# Design review: a minibinder for a Bacteroidota cupin domain-containing protein

The target is a cupin domain-containing protein from Bacteroidota.

Target sequence: MNVFHQLESTPEKEIFGGWFGRMIHGENMTISYFRAKAGSILPRHSHPHEQISTVLEGELELTIGEETRICRLGDVAVIPSNVEHQARALTDVRVMDVFAPVREDYR

Starting binder: NNGGLSPEEEQAARERLSNFFYDKYPKKWQEIAARAEAGEADEALAEVDAALSLLSSGEEDIFRKNFPEQHEIFLAAFSALRERVLALR

Predicted structure:
């Protein structure tokens, strides 16, 4: 396992239209650095992984269950396991997500 | 019995139905996009047209009626993918 990584040389993966992520996987968790252009929508979905999302740049409309918030730099959201959520980029955004356990589907 | 499902049962049924469509359409989108990038643009076009036709069909009435915003998001996503596939041909 390679323990040192350079984010800028990590390949981007488009997981859904307009959402591009660079993923680093450990044994028990995945960190993903996403970018998206204004207007991009990641549709409502759920997964067994607990997720923590932190906005690094821009304005992200995040819906978790039935609650919607506009998140900006410094806002952090905890998305519990199997809770439905949706994301909409109101501006160009950069978001860091942490997942536990590892998102094998991102490999 | 006093009728329908409990609130918890209704919520679980709704979440299960939502996850069915989320498994179906995001996976189909990813497969089509990957095929187009692999140079199989004619095949990708046929598949995206089939997905758009299905999303507009009566077979997806339960999706459209119960989750109209999500249905609209997928229609838009596959329409945009279609334009991207056409540009690759």
């Amino acid at each position: 396992m390679n323990v040192f990584h350079q984010l800028e040389s990590t390949p981007e993966k488009e997981i859904f239209g307009g959402w591009f992520g660079r993923m680093i996987h450990g044994e028990n968790m995945t960190i993903s650095y996403f970018r998206a252009k204004a207007g991009s929508i990641l549709p409502r979905h759920s997964h067994p992984h607990e997720q923590i999302s932190t906005v690094l740049e821009g304005e992200l409309e995040l819906t978790i269950g039935e609650e919607t918030r506009i998140c900006r730099l410094g806002d952090v959201a905890v998305i519990p396991s199997n809770v439905e959520h949706q994301a909409r980029a109101l501006t160009d955004v950069r978001v860091m997500d942490v997942f536990a356990p590892v998102r094998e589907d991102y490999r | 019995n006093n009728g329908g499902l409990s609130p918890e049962e209704e919520q679980a049924a709704r979440e299960r139905l939502s996850n069915f469509f989320y498994d179906k359409y995001p996976k189909k989108w990813q497969e089509i996009a990957a095929r187009a990038e692999a140079g199989e643009a004619d095949e990708a076009l046929a598949e995206v047209d089939a997905a758009l036709s299905l999303l507009s069909s009566g077979e997806e009435d339960i999706f459209r009626k119960n989750f109209p915003e999500q249905h609209e998001i997928f229609l838009a996503a596959f329409s945009a993918l279609r334009e991207r596939v056409l540009a690759l041909r």

All structures are computed rather than measured, as is every verdict on whether a mutation strengthens, weakens or preserves binding.

## Around target Glu84 and Phe16

Mutant 1 is Gly3Ala + Glu15Lys, at binder positions that have no lasting contact with the target. Versus the starting design, it is predicted to bind better, and it becomes the template, the best design so far and the basis for further mutants. Lys15, on helix 1, forms a salt bridge with target Glu84, while Ala3 stays uninvolved. The charge reversal is the likelier contributor, though it is not tested alone.

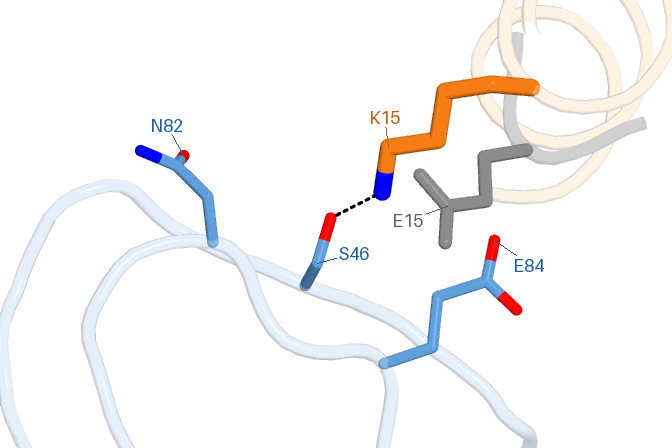
Glu15Lys beside target Ser46, Asn82 and Glu84, with the old side chain gray, the new one orange and target residues blue. Dashes in these pictures mark polar contacts in a single prediction; the text goes by what most predictions agree on, which may be fewer bonds.

Mutant 2 is Ser18Ala + Glu37Asp + Ala77Asp. In the template, Ser18 hydrogen-bonds to target Glu84, Glu37 lies near the like-charged target Glu14, and Ala77, on helix 4, rests against target Phe16. The mutant is predicted to bind far less strongly and is dropped. It yields no reliable model of the complex. Pressing a carboxylate against an aromatic ring may be costly, as may losing the serine hydroxyl.

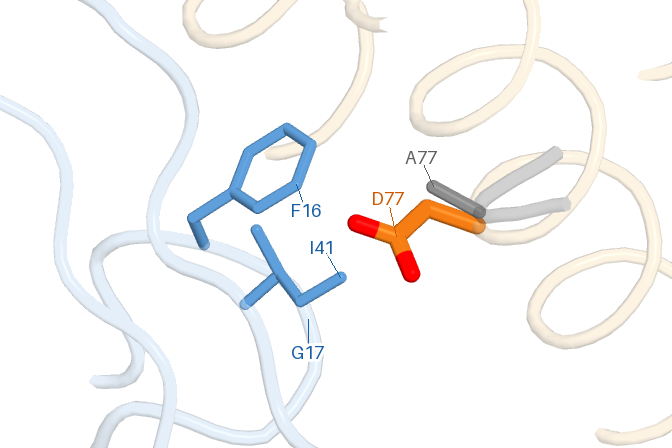
Ala77Asp with target Phe16, Gly17 and Ile41.

Mutant 3 is Pro26Ala + Ile73Arg + Phe74Leu. Binder Pro26 and Phe74 both lean on target Phe16, Phe74 also meets target Pro43, and Ile73 covers target Ile41 and Pro43. The predicted interaction is greatly weakened, so the template stays. No binding mode emerges with confidence. Shrinking two side chains while adding a charge probably suits this nonpolar patch poorly.

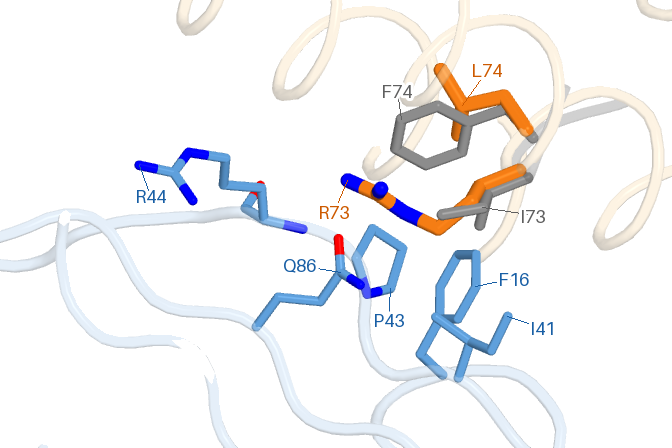
Ile73Arg + Phe74Leu, superposed on the template's pose, with target Phe16, Ile41 and Pro43.

## The target's Glu14 to Gly17 segment and its neighbors

Mutant 4 is Asp23Tyr + Trp29Tyr + Arg89Gln. Of these binder residues, only Trp29 engages the target, lying across Glu14, Phe16 and Gly17. Judged against the template, the mutant's predicted hold is firmer, and all three mutations carry forward. Tyr29 keeps that packing and adds a hydrogen bond to target Glu14. Tyr23 and the unchanged Asn19 now bond to the backbone of target Ser46, although binder Lys15 and Ser18 lose their polar links to target Glu84. Either tyrosine could explain the gain, since Gln89 makes no lasting contact.

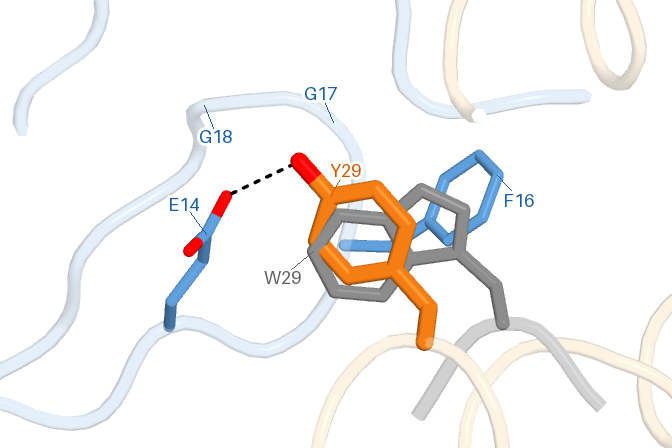
Trp29Tyr with target Glu14, Phe16, Gly17 and Gly18.

Mutant 5 is Tyr29Trp + Phe63Tyr + Gln70Ser. Binder Tyr29 bonds to target Glu14, Phe63 is uninvolved, and Gln70 lies along target Arg44, hydrogen-bonding to its backbone and to target Gln86. The combination is predicted to weaken binding sharply and is discarded. Trp29 still packs but loses the bond to Glu14, and Ser70 only grazes its target neighbors. Tryptophan served in earlier designs, so the serine's short reach may account for much of the loss.

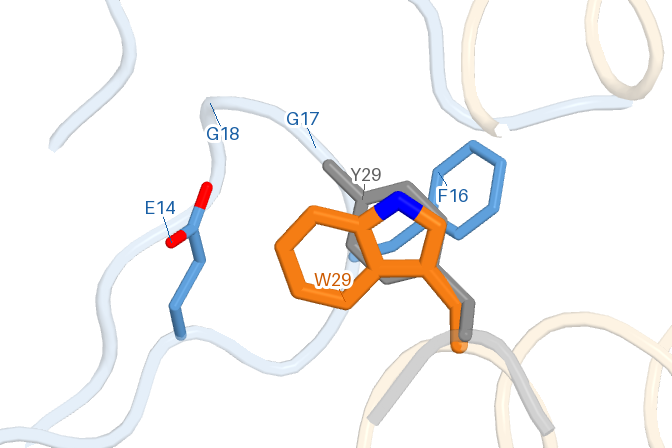
Tyr29Trp with target Glu14, Phe16, Gly17 and Gly18.

Mutant 6 is Pro26Ile, at a helix 1 residue that touches target Phe16. Versus the template, it is predicted to bind far better, and it becomes the new template. Ile26 keeps the contact, and binder Ile73 now reaches Phe16 too. The branched side chain probably encloses the ring more fully, and removing proline may also steady the helix.

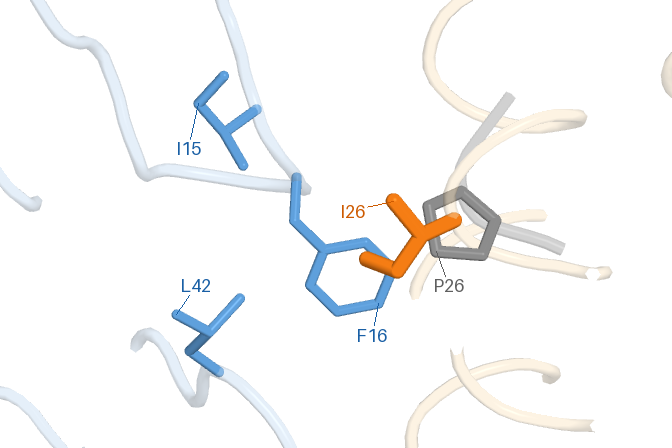
Pro26Ile with target Ile15, Phe16 and Leu42.

Mutant 7 is Ala77Leu, enlarging another binder neighbor of target Phe16. Its computed binding is much weaker than the template's, and it is not kept. Leu77 meets target Gly17 instead, and binder Ile73 loses its contact with Phe16. There seems to be too little room here for a larger side chain, even a hydrophobic one.

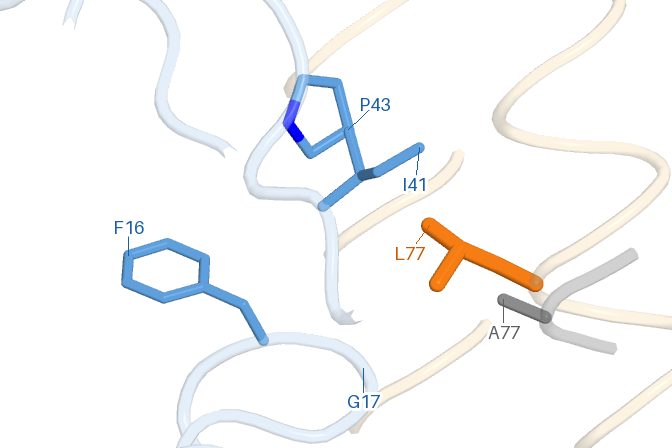
Ala77Leu with target Phe16, Gly17, Ile41 and Pro43.

Mutant 8 is Gln11Lys + Ala33Val + Ala77Gly. Binder Gln11 makes no lasting contact, Ala33 just brushes target Glu14, and Ala77 abuts target Phe16. The modelled interaction is strengthened, and this becomes the template. Lys11 stays uninvolved, Val33 and Gly77 touch the target only lightly, and binder Tyr29 trades packing against target Gly17 for a hydrogen bond to its backbone. Glycine may let the target settle closer, which fits the leucine and aspartate results, but its contribution is not isolated.

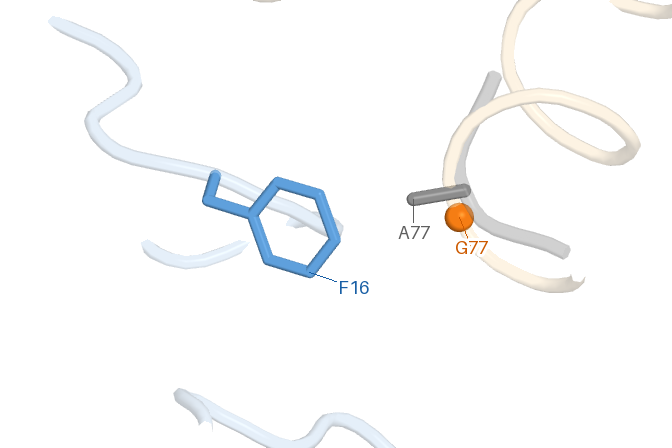
Ala77Gly with target Phe16.

Mutant 9 is Phe67Gln + Ile73Tyr. Binder Phe67, in a loop, skims target Arg44, while Ile73 spans target Phe16, Ile41 and Pro43. The predicted hold is neither firmer nor looser, and the template stands. Gln67 remains marginal, Tyr73 retains Ile41 and Pro43 but not Phe16, and binder Gln70 picks up a bond to target Gln86. Position 73 apparently accepts a ring that can still cover nonpolar surface.

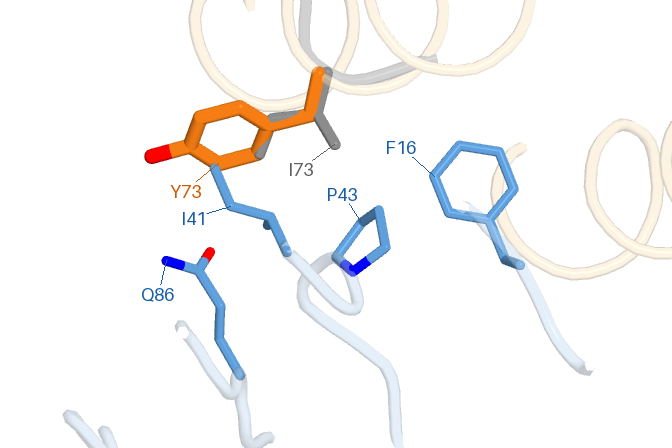
Ile73Tyr with target Phe16, Ile41, Pro43 and Gln86.

Mutant 10 is Lys15Asn + Tyr29Val. Binder Lys15 now lies against target Glu84 and bonds to the backbone of target Asn82, while Tyr29 engages target Glu14, Phe16 and Gly17. The pair is predicted to weaken binding greatly and is dropped. Asn15 loses the backbone bond, Val29 keeps only Phe16, and binder Gln30 lets go of the backbone of target Ile15. Both replacements look too short to reach the polar partners.

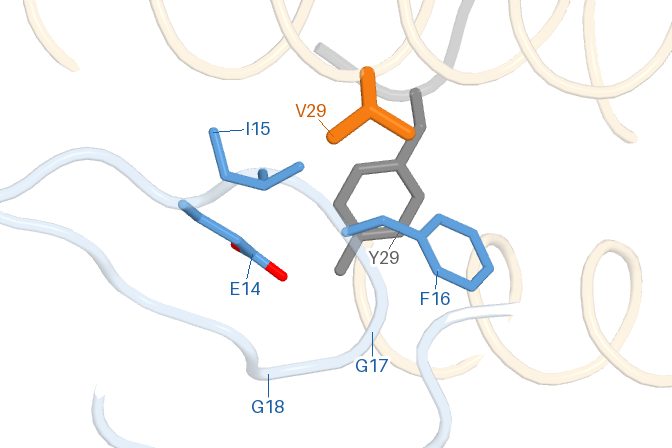
Tyr29Val with target Glu14, Ile15, Phe16 and Gly17.

## The target's Pro43 to Ser46 loop

Mutant 11 is Ser18Glu + Tyr22Met. Binder Ser18 is now only loosely near target Arg44 and Glu84, and Tyr22 rests on target Pro43 and His45. Versus the template, the mutant is predicted to bind far worse and is set aside. Met22 preserves the packing. Glu18 forms a salt bridge with Arg44 but sits near the like-charged Glu84, and binder Gln70 loses its bond to the Arg44 backbone. These costs may outweigh the new ion pair.

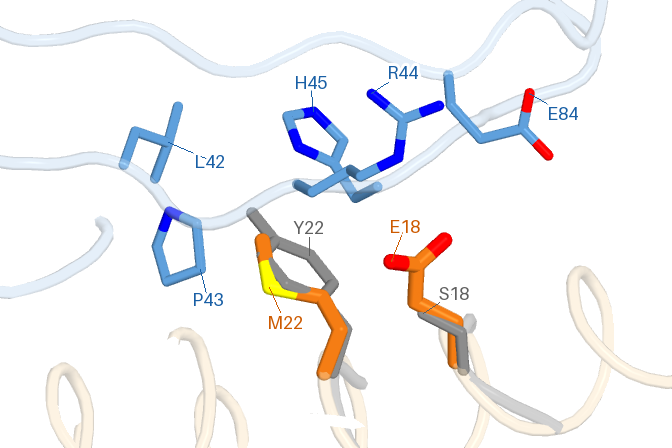
Ser18Glu + Tyr22Met with target Pro43, Arg44, His45 and Glu84.

Mutant 12 is Gln70Glu. The template's glutamine lies along target Arg44 and hydrogen-bonds to both its backbone and side chain. The mutant is expected to bind about as strongly as the template, which is retained. Glu70 keeps the packing and replaces those bonds with a salt bridge to Arg44, apparently an even trade.

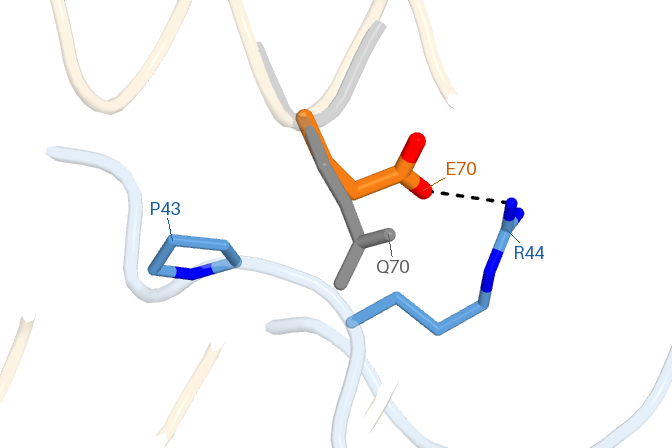
Gln70Glu with target Pro43 and Arg44.

Mutant 13 is Tyr22Ala + Tyr23Ile. The first binder tyrosine covers target Pro43 and His45, and the second bonds to the backbone of target Ser46. The predicted interaction is roughly preserved, and the template is unchanged. Ala22 keeps only His45, Ile23 scarcely reaches Ser46, and binder Ile26 and Ile73 slip off target Phe16. Binder Lys15 also loses its bond to target Asn82. New bonds from binder Ser18 to target Glu84 and binder Gln70 to target Gln86 may compensate, but the contacts do not fully explain this tolerance.

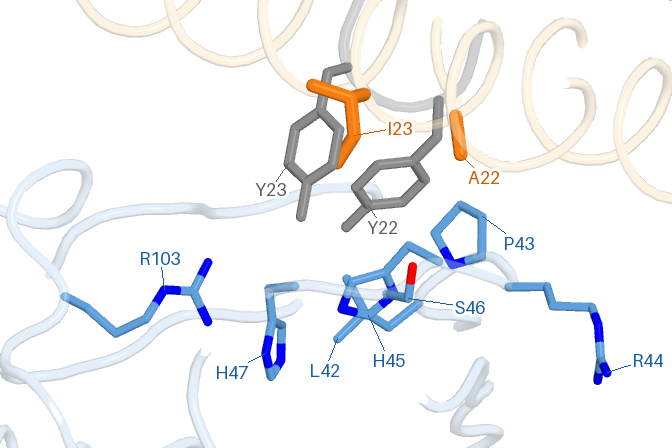
Tyr22Ala + Tyr23Ile with target Pro43, His45, Ser46 and His47.

Mutant 14 is Tyr22Phe + Phe74Trp + Arg84Gln. Binder Tyr22 and Phe74 flank target Pro43, also touching target His45 and Phe16 respectively, and binder Arg84 forms a salt bridge with target Glu14. The modelled hold is looser than the template's, so the mutant is dropped. Both new rings keep their partners and binder Gln70 gains a bond to target Gln86, but Gln84 hardly reaches Glu14. The lost salt bridge is a plausible cause, though tryptophan's bulk could contribute.

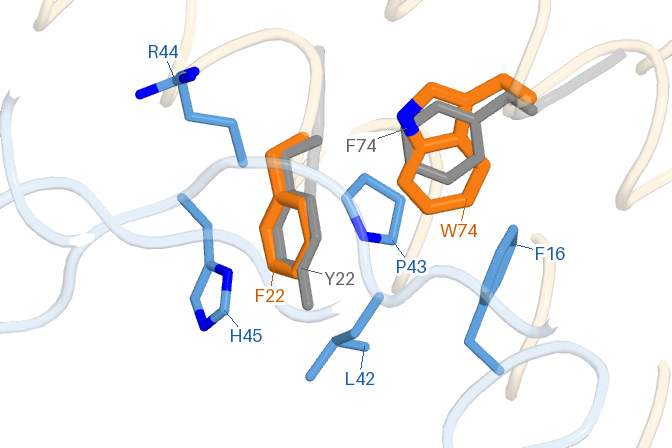
Tyr22Phe + Phe74Trp with target Phe16, Pro43 and His45.

## Target Arg44 and Glu14

Mutant 15 is Gln70Arg, again replacing the binder glutamine that bonds to target Arg44. It has essentially no predicted effect on binding, and glutamine stays. Arg70 lies against Arg44 despite their like charges and forms a salt bridge with target Glu84. With either charge tolerated, length and polarity seem to matter more here than sign.

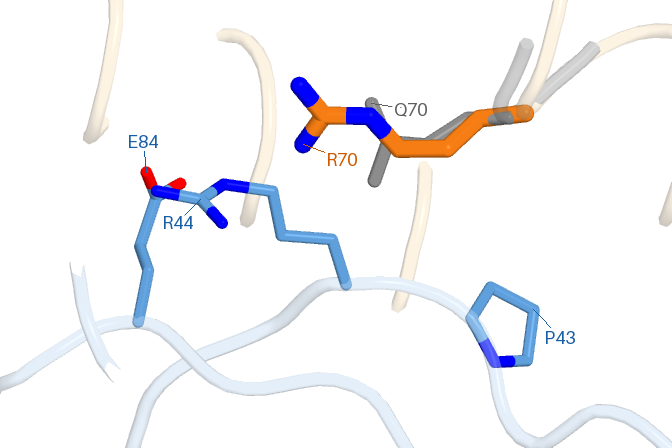
Gln70Arg with target Pro43, Arg44 and Glu84.

Mutant 16 is Gln70Phe + Arg84Tyr, at the binder's polar links to target Arg44 and Glu14. Versus the template, it is predicted to bind far worse and is discarded. The complex cannot be modelled with confidence. Phenylalanine cannot supply glutamine's hydrogen bonds and tyrosine cannot form a salt bridge, so either may be responsible.

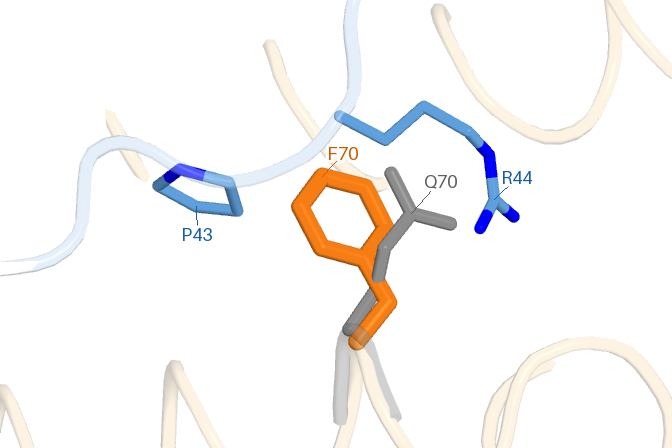
Gln70Phe, superposed on the template's pose, with target Pro43 and Arg44.

Mutant 17 is Lys15Gln + Tyr29Asp + Arg84Phe. Binder Lys15 contacts target Asn82 and Glu84, while Tyr29 and Arg84 both engage target Glu14. Computed binding is far weaker, and the template stays. Gln15 keeps lysine's contacts and adds a bond to target Ser46. However, Asp29 puts negative charge beside Glu14, Phe84 makes no lasting contact, and binder Ile73 leaves target Phe16. The loss probably centers on Glu14, now facing repulsion in place of its partners.

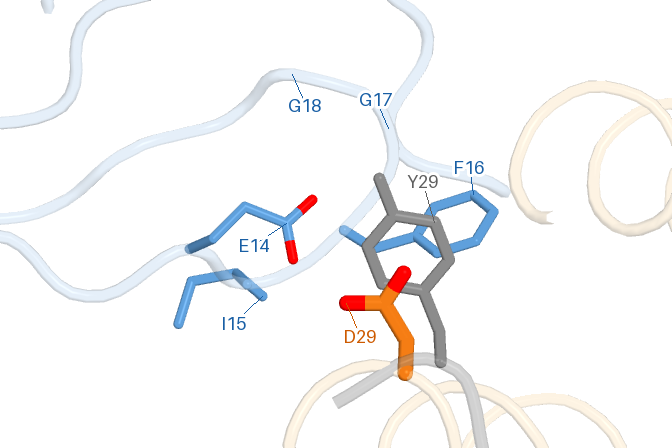
Tyr29Asp with target Glu14, Ile15, Phe16 and Gly17.

Mutant 18 is Tyr29Glu + Arg84His, again changing the binder's hydrogen-bond and salt-bridge partners for target Glu14. The predicted interaction is greatly weakened, and the mutant is not kept. No trustworthy complex results. Glutamate would likely repel Glu14, and histidine, short and mostly neutral, is a poor substitute for arginine.

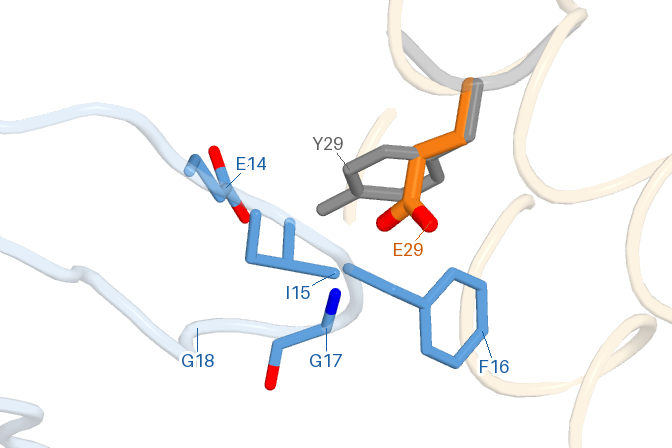
Tyr29Glu, superposed on the template's pose, with target Glu14, Ile15, Phe16 and Gly17.

## The whole interface

The best design is mutant 8, which has a confidently modelled interface and is predicted to bind far better than the start. It carries Gly3Ala + Gln11Lys + Glu15Lys + Asp23Tyr + Pro26Ile + Trp29Tyr + Ala33Val + Ala77Gly + Arg89Gln.

Final binder: NNAGLSPEEEKAARKRLSNFFYYKYIKKYQEIVARAEAGEADEALAEVDAALSLLSSGEEDIFRKNFPEQHEIFLAGFSALRERVLALQ

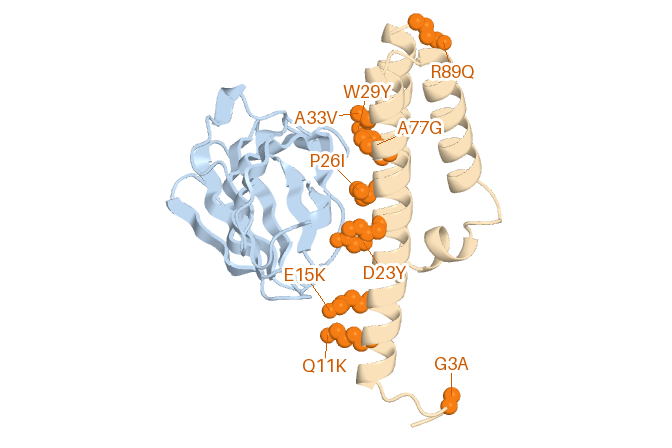
The final complex, with the target pale blue, the binder pale orange and side chains that differ from the start as orange spheres.

The predictions favor a close nonpolar enclosure of target Phe16, extending over Ile41 and Pro43. Binder Ile26 is the clearest gain, supported by Phe74 and by isoleucine or tyrosine at 73. Position 77 does best with glycine or alanine. Bulk there, or charge within this patch, accompanies large predicted losses.

At target Glu14, the models favor binder Tyr29, which combines ring packing with hydrogen bonding, and the positive charge of binder Arg84. Small or acidic residues at 29 and replacements at 84 appear only in poorer mutants, though always alongside other mutations. Binder Gln30 adds a bond to the nearby backbone of target Ile15.

Beside target Arg44, binder position 70 prefers a long polar side chain, with glutamine, glutamate and arginine about equal. Near target Glu84, the predictions favor lysine at binder position 15 and caution against acids at 15 or 18. Binder Asn19, Tyr22 and Tyr23 line the target's Pro43 to Ser46 loop, but the tyrosines can be replaced together at little predicted cost, so the contacts around target Phe16 and Glu14 deserve priority.